# Fitting a minibinder to the chaperone FliS

How does a small protein cover a greasy surface that is interrupted and bordered by charges? That is the problem posed by this site on the flagellar secretion chaperone FliS from an Aerophobetes bacterium, where helices display leucine, isoleucine and tryptophan beside arginine, lysine and glutamate. All structures and binding outcomes here are predictions from modeled complexes, not measurements.

Target sequence: MMQPDALRKYRETEVMTSSPQKLVILLYEEAIKCLDLAILKIKTGETGEGTKLLLKTQKIVAELIYSLNMDAGEISLRLYTLYEYIYRRLIEANMRKDCQIIEEVLSLLKPLKEAWIKAVEVIKDEGHN

Starting binder, 94 residues: MEELEKLLSESSSELREFFREEGADEDLLEIVFDLNEDEDFREELKSIYEKAKEQGVDPEVIQAYFFLFFYIAALEESGDPEEVRSLFSKIFRI

Folding the sequences together gives this model.
């Protein structure tokens, strides 16, 4: 069994050496996890923790926006449009502590994450590593 | 509903132009047409569209989301690992 520090270093190394597609999916997964938990925290009166989770999600979305290569064509513009909208909605959700807005954002992120995962499976079927 | 049906039309110039500008060849365009005729796919798009309209999502965002979903689904159906890898490395600087 690995020591806690060794396990953490292993995970950090794996993330840094992960393919671009794995990193994008991990960002989606972390955002969704934070939003699910933020709803729980807000509904149980732990609004301070809910605020922290929403701010973390805003940072994740900002990383997605920052990572876009806007010279890559129309697909990047459509992703920017979506991510910028989500970012603004998260600010509103945090200001109002509005779980319905959080659910709206989840309804956009979850299907898109699943679509990315299905597309990435095409790569995995080719490679038997 | 008429707006969604217009957007899903086989002759929709917006969908065709989007895929052309992304460099879609005739094989990918054929997959897009086949997806547009798939009832399960159309039901999924209908659900996404209706939910977004109910929540007041900006029409421009709904359109962007629709084209993204279409594009990703078409790449998945193509089964081309190089196209998928190329997409991620082209658009994300991670």

Each design mutates the incumbent, the best binder so far, and is compared with it.

## Design 1: A52N/R93G

A52, in binder helix 3, has no stable partner, while R93, in the tail, hydrogen-bonds to target S67 and N69. Does A52N/R93G impair predicted binding?

Result: No, predicted binding improves greatly, and both mutations are carried forward. N52 only grazes target S107 and L108, and G93 loses the arginine's contacts. Elsewhere, binder E14 gains a salt bridge to target R78, and F67 reaches target E74 and I75, so the benefit may be indirect.

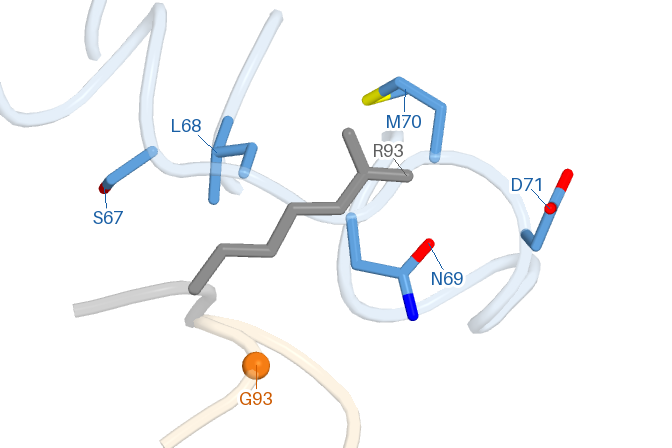
R93G beside target S67 and N69, with the old side chain gray, the new one orange and target residues blue. Each close-up shows one of several predicted models, with close polar atoms joined by dashes; only those that persist from model to model count as bonds in the text.

## Design 2: L68T/F69L

In binder helix 4, L68 lies against target I75, R78, L79 and L82, and F69 against target P111, L112 and A115. Does L68T/F69L make the modeled binder stickier?

Result: No, it is predicted to be far less sticky. T68 touches target I75, L79 and L112, while L69 keeps only L112. Shrinking both neighbors may thin the packing too much in this setting, though neither can be blamed alone.

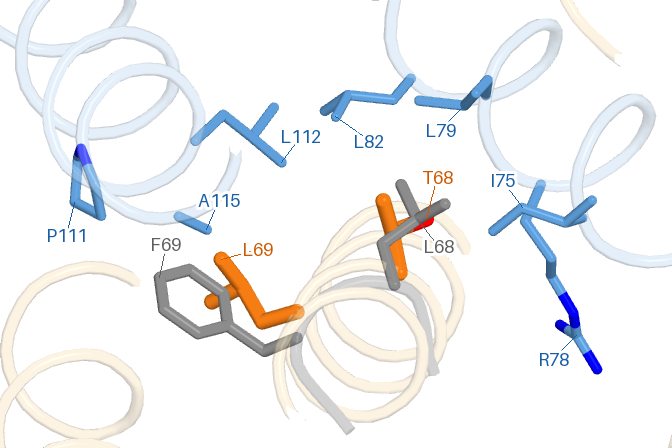
L68T/F69L among target I75, R78, L79, L82 and L112.

## Design 3: Y71W/I72W

Farther along helix 4, Y71 touches target I75, and I72 meets target A115 and W116. Does Y71W/I72W make a weaker binder in the model?

Result: Yes, a much weaker one is predicted. The tryptophans keep those partners and W72 adds target L112, but binder E14 loses its salt bridge. The bulky rings may disturb how the helix sits.

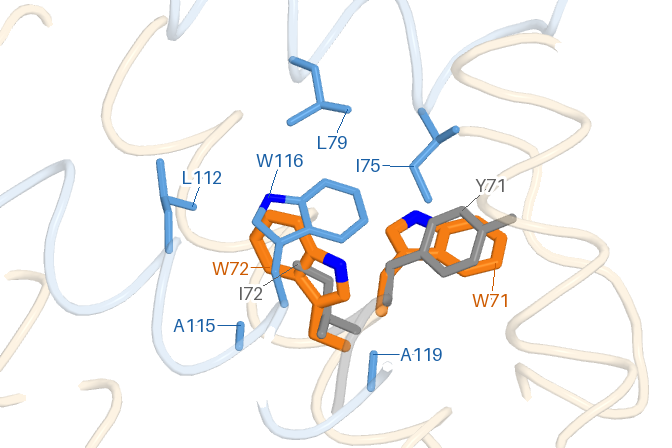
Y71W/I72W with target I75, L112, A115 and W116.

## Design 4: Q63W/L68W

Q63, also in helix 4, just brushes target R78, while binder L68 nestles among target I75, R78, L79 and L82. Does Q63W/L68W give better computed binding?

Result: No, computed binding is far worse. W63 finds no lasting partner, and W68 trades target L82 for W116. An indole ring may fit poorly in the space that leucine fills.

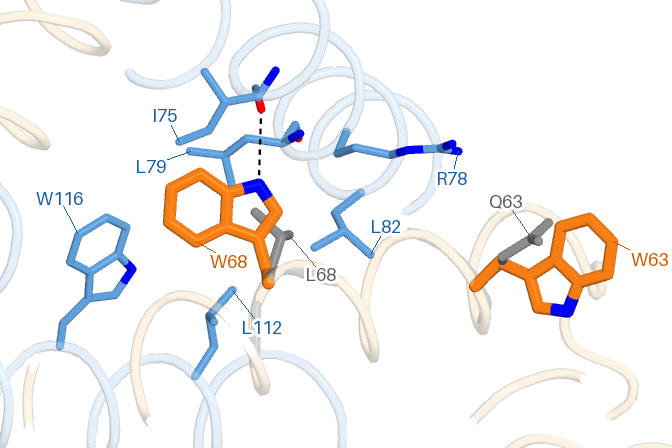
Q63W/L68W with target I75, R78, L79, L82 and W116.

## Design 5: F67M/F88Y

F67 in helix 4 covers target E74, I75 and R78; F88 in helix 5 meets target Q21, V24, W116 and V120. Is F67M/F88Y expected to increase affinity?

Result: No, a large decrease is expected. M67 loses target I75, and Y88 loses target W116 and V120. One plausible cost is tyrosine's hydroxyl, which is hard to bury among nonpolar groups.

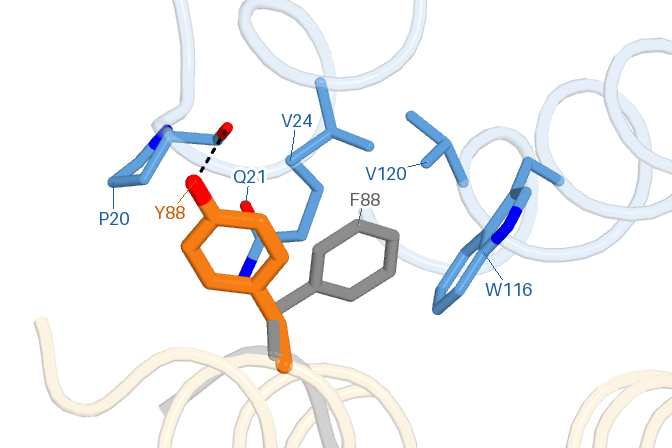
F88Y with target Q21, V24, W116 and V120.

## Design 6: L68Q/I94L

Binder L68 rests on the patch around target L79, and the terminal I94 touches target P20. Does L68Q/I94L impair predicted binding?

Result: Yes, predicted binding is severely impaired. The binder shifts position, Q68 retains only target R78 and L79, and L94 meets target R11. A polar amide probably suits this greasy patch poorly.

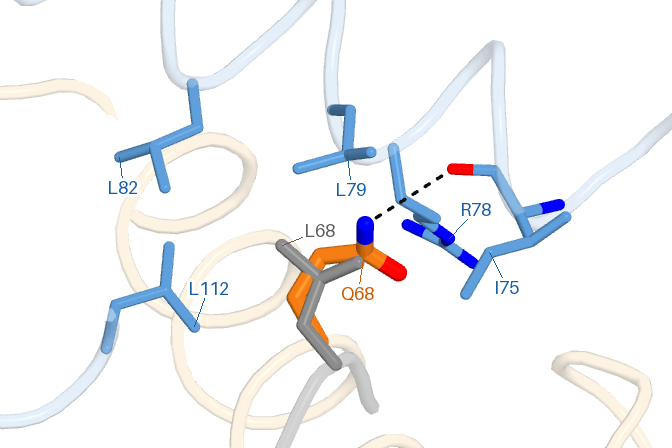
L68Q with target I75, R78, L79 and L82.

## Design 7: L75N/F92M

L75 in helix 4 skims target V122, and F92 in helix 5 contacts target V24, S67 and L68. Does L75N/F92M weaken the modeled binder?

Result: Yes, it is predicted to be much weaker. The model cannot place it reliably on the target, so no new contacts are available to explain the loss.

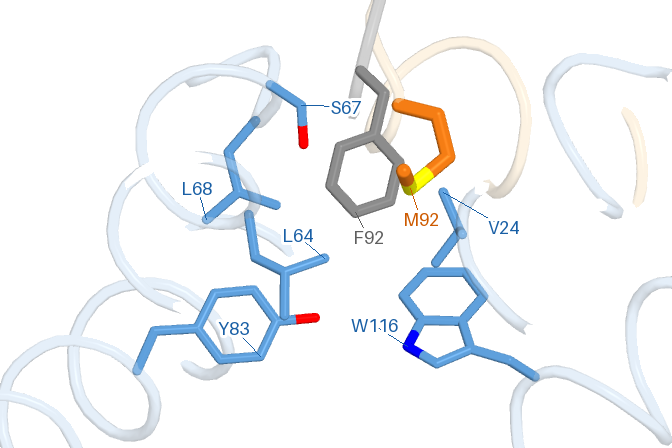
F92M with target V24, S67 and L68.

## Design 8: Y71F/I91F

Binder Y71 touches target I75. In helix 5, I91 meets target I75 and L79, and its backbone hydrogen-bonds to target N69. Does Y71F/I91F make the modeled binder bind better?

Result: No, it is predicted to bind worse. F71 still touches target I75. F91 keeps the backbone bond and gains target A72 and S76 but leaves L79, suggesting that the ring fits differently from isoleucine. The missing hydroxyl at binder position 71 may also matter.

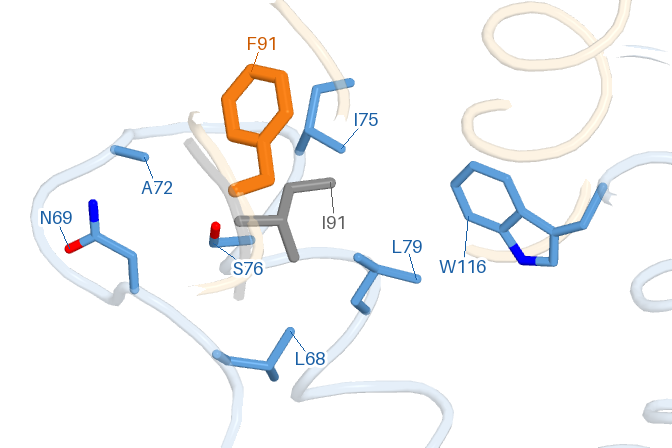
I91F with target N69, A72, I75, S76 and L79.

## Design 9: F67Q/I72Y

Binder F67 spans target E74, I75 and R78, while I72 sits against target A115 and W116. Is F67Q/I72Y expected to raise affinity?

Result: No, a steep fall is expected. Q67 hydrogen-bonds to target R78 but gives up E74 and I75, and Y72 adds target L112. As with tryptophan, a ring at binder position 72 may be too bulky, and the new hydrogen bond may not repay the lost packing.

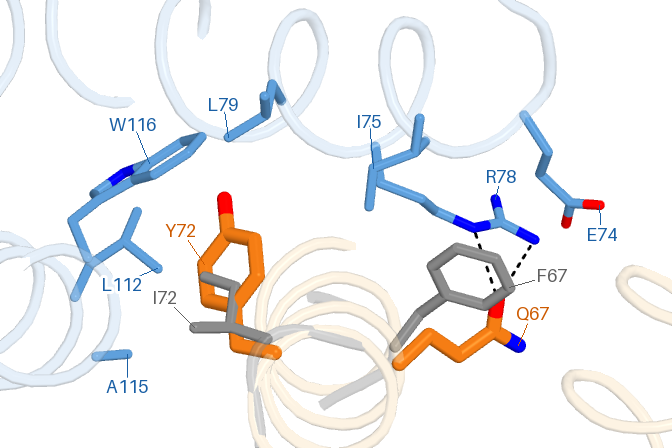
F67Q/I72Y with target E74, I75, R78, L112 and W116.

## Design 10: F18K/F92N

F18 in helix 1 leans on target E74, and F92 on target V24, S67 and L68. Does F18K/F92N impair computed binding?

Result: No, computed binding is about the same, and the incumbent stays. K18 still touches target E74, while N92 keeps only target V24. Either both rings are dispensable, or lysine beside an acid offsets a loss at binder position 92.

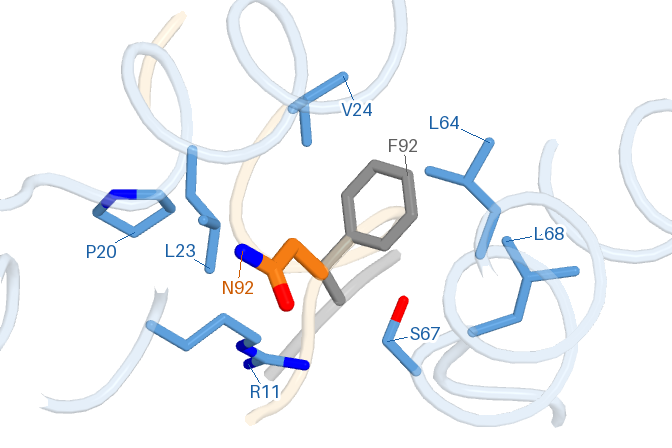
F92N with target V24, S67 and L68.

## Design 11: F18H/V84D

Binder F18 contacts target E74, and V84 in helix 5 fits against target A119, V122 and I123. Does F18H/V84D make the modeled binder stickier?

Result: No, it is predicted to be much less sticky. H18 scarcely reaches target E74, and D84 retains only target I123. A carboxylate on this nonpolar patch is the likelier cause, since shedding its water is costly.

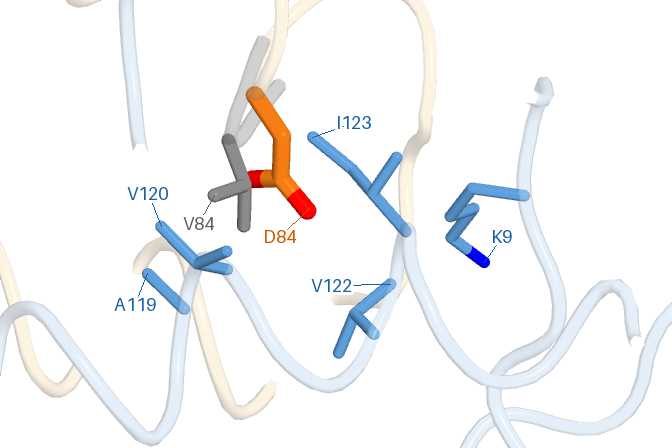
V84D with target A119, V122 and I123.

## Design 12: F18Q/F69L

Binder F18 lies beside target E74, while F69 covers target P111, L112 and A115. Does F18Q/F69L make a weaker binder in the model?

Result: No, a stronger one is predicted, and it becomes the incumbent. Q18 keeps target E74, L69 touches only target L112, and binder K90 gains target A72. Glutamine may suit the charged edge better than phenylalanine does. F69L also appears in the unfavorable design 2, so its own contribution is unresolved.

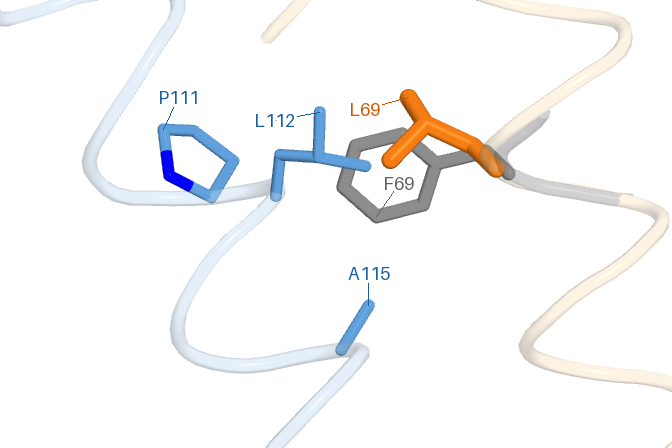
F69L with target P111, L112 and A115.

## Design 13: A64D/V84I

A64 in helix 4 sits against target R78 and T81, and V84 against target A119, V122 and I123. Does A64D/V84I give better predicted binding?

Result: No, predicted binding is worse. I84 keeps valine's partners. D64 leaves target T81 and forms a salt bridge with R78, while binder E14 loses its own. The design may simply exchange ion pairs while paying to bring a charge into the interface.

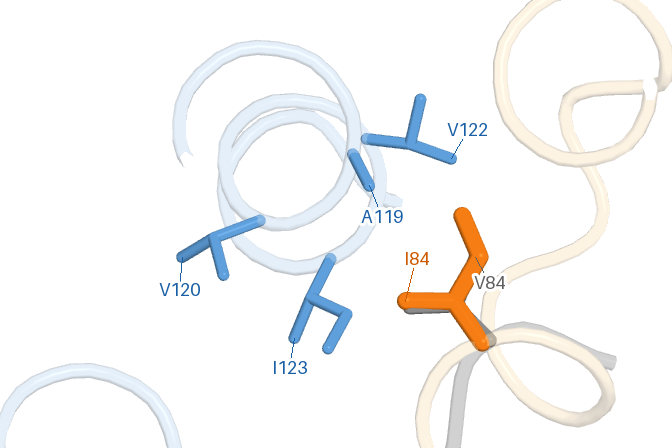
V84I with target A119, V122 and I123.

## Design 14: E14D/E22L

In helix 1, E14 forms the salt bridge to target R78, and E22 has no consistent partner. Is E14D/E22L expected to increase affinity?

Result: No, a large decrease is expected. D14 loses the bridge, probably because aspartate is shorter. L22 settles on target E74, I75 and R78, but binder E21 now lies near target E74, where like charges may repel.

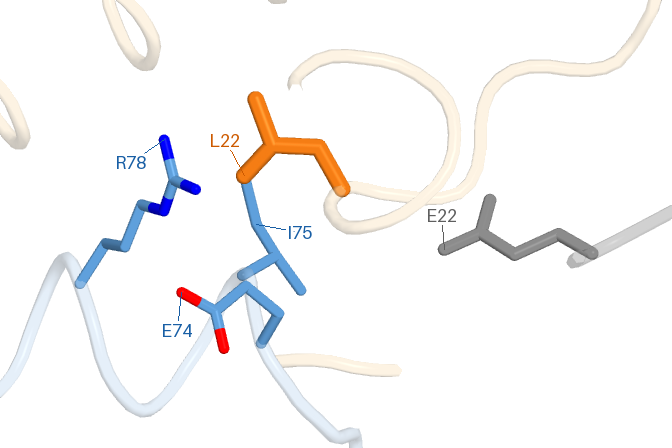
E22L with target E74, I75 and R78, the old binder overlaid on the new pose.

## Design 15: Y65L/L68T

Y65 in helix 4 touches target L82 and L108 and hydrogen-bonds to the latter's backbone. Binder L68 meets target I75, R78, L79 and L82. Does Y65L/L68T impair predicted binding?

Result: No, predicted binding is left about intact, and the incumbent stays. Both new residues reach target L112, and T68 keeps target I75 and L79. Binder E44 gains a salt bridge to target K118, and N52 a hydrogen bond to target S107, which may compensate. Set beside design 2, this suggests that the effect of T68 depends on its surroundings.

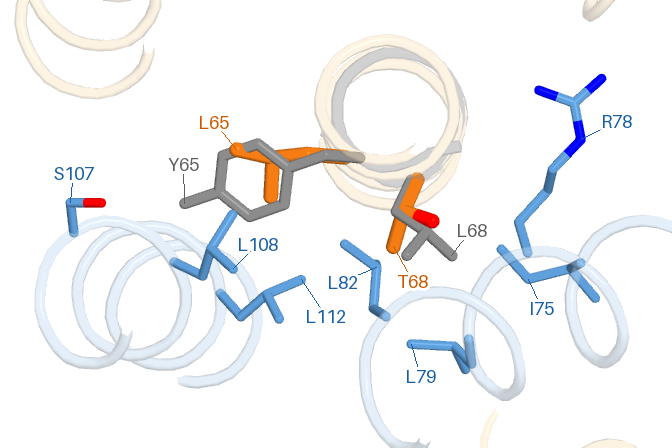
Y65L/L68T with target I75, L79, L82, L108 and L112.

## Design 16: I48V/Y71V

I48 in helix 3 touches target P111, and Y71 touches target I75. Does I48V/Y71V make the modeled binder stickier?

Result: No, it is predicted to be less sticky. The partners are unchanged and offer no explanation, although the smaller valines may bury less surface.

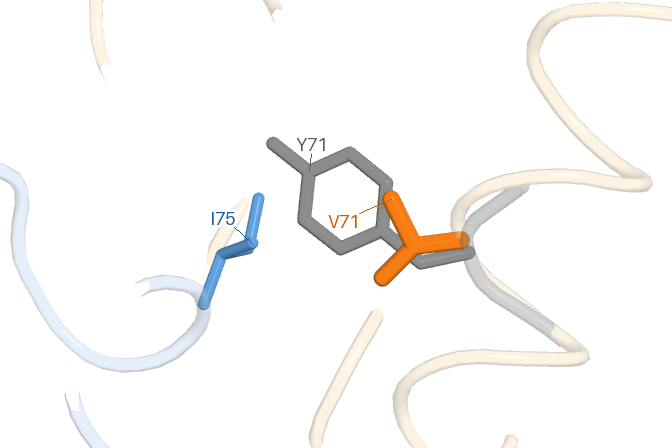
Y71V beside target I75.

## Design 17: K51E/V61R

K51 in helix 3 rests on target S107, and V61 in helix 4 on target Y85. Does K51E/V61R weaken the modeled binder?

Result: Yes, it is predicted to be weaker. Both contacts persist, but R61 lies near target R88, and binder V57 and D58 lose target Y85. Repulsion between the arginines may loosen this edge.

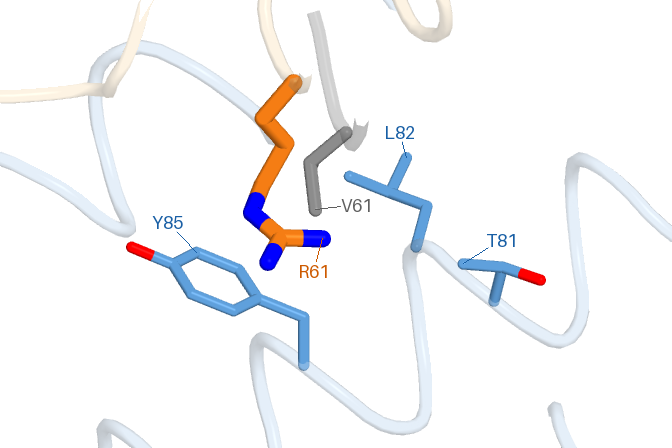
V61R with target T81, L82 and Y85.

## Design 18: I72V/E76M

In helix 4, I72 meets target A115 and W116, and E76 lies along target K118 and A119. Does I72V/E76M give better computed binding?

Result: No, computed binding is far worse. V72 keeps its partners, while M76 retains only target K118. Removing an acid beside that lysine may cost attraction, and valine may fill its space less fully.

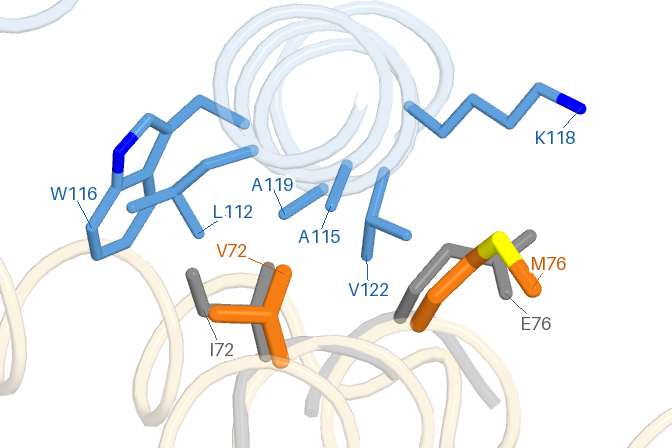
I72V/E76M with target A115, W116, K118 and A119.

## What FliS wants from a binder

The best binder overall is design 12, which carries F18Q/A52N/F69L/R93G and is predicted to bind far better than the start.

Final sequence: MEELEKLLSESSSELREQFREEGADEDLLEIVFDLNEDEDFREELKSIYEKNKEQGVDPEVIQAYFFLLFYIAALEESGDPEEVRSLFSKIFGI

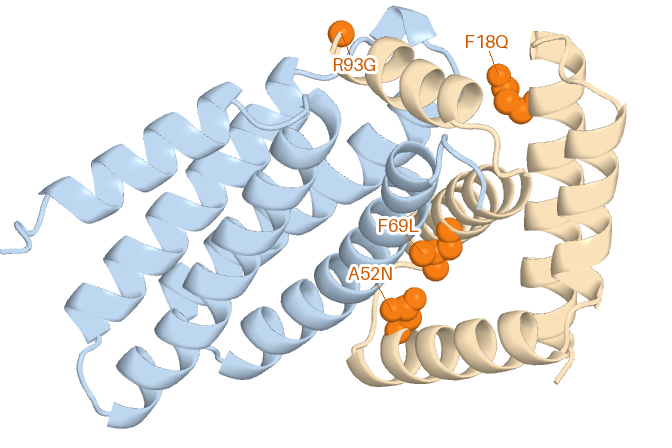
The final complex, with the target pale blue, the binder pale orange and side chains that differ from the start as orange spheres.

The predictions favor a closely fitted nonpolar face on binder helices 4 and 5, although paired mutations make each position's preference an inference. On helix 4, that means a small A64 and aromatic F67 beside target R78, Y71 on target I75, and a medium-sized I72 against target A115 and W116. Leucine suits binder positions 68 and 69, with threonine tolerated at 68 alongside Y65L. On helix 5, it means a nonpolar V84 near target V122, F88 against target V24 and W116, and I91 reaching target L79 while its backbone pairs with target N69.

At the rim, the predictions favor complementary charges: E14 long enough to reach target R78, and E76 beside target K118. Binder positions 18, 52 and 92 can accept polar side chains, and 93 can be glycine. The models disfavor designs with oversized rings at binder positions 68 or 72, a hydroxyl at 88, acids at 64 or 84, or like charges near target E74 and R88.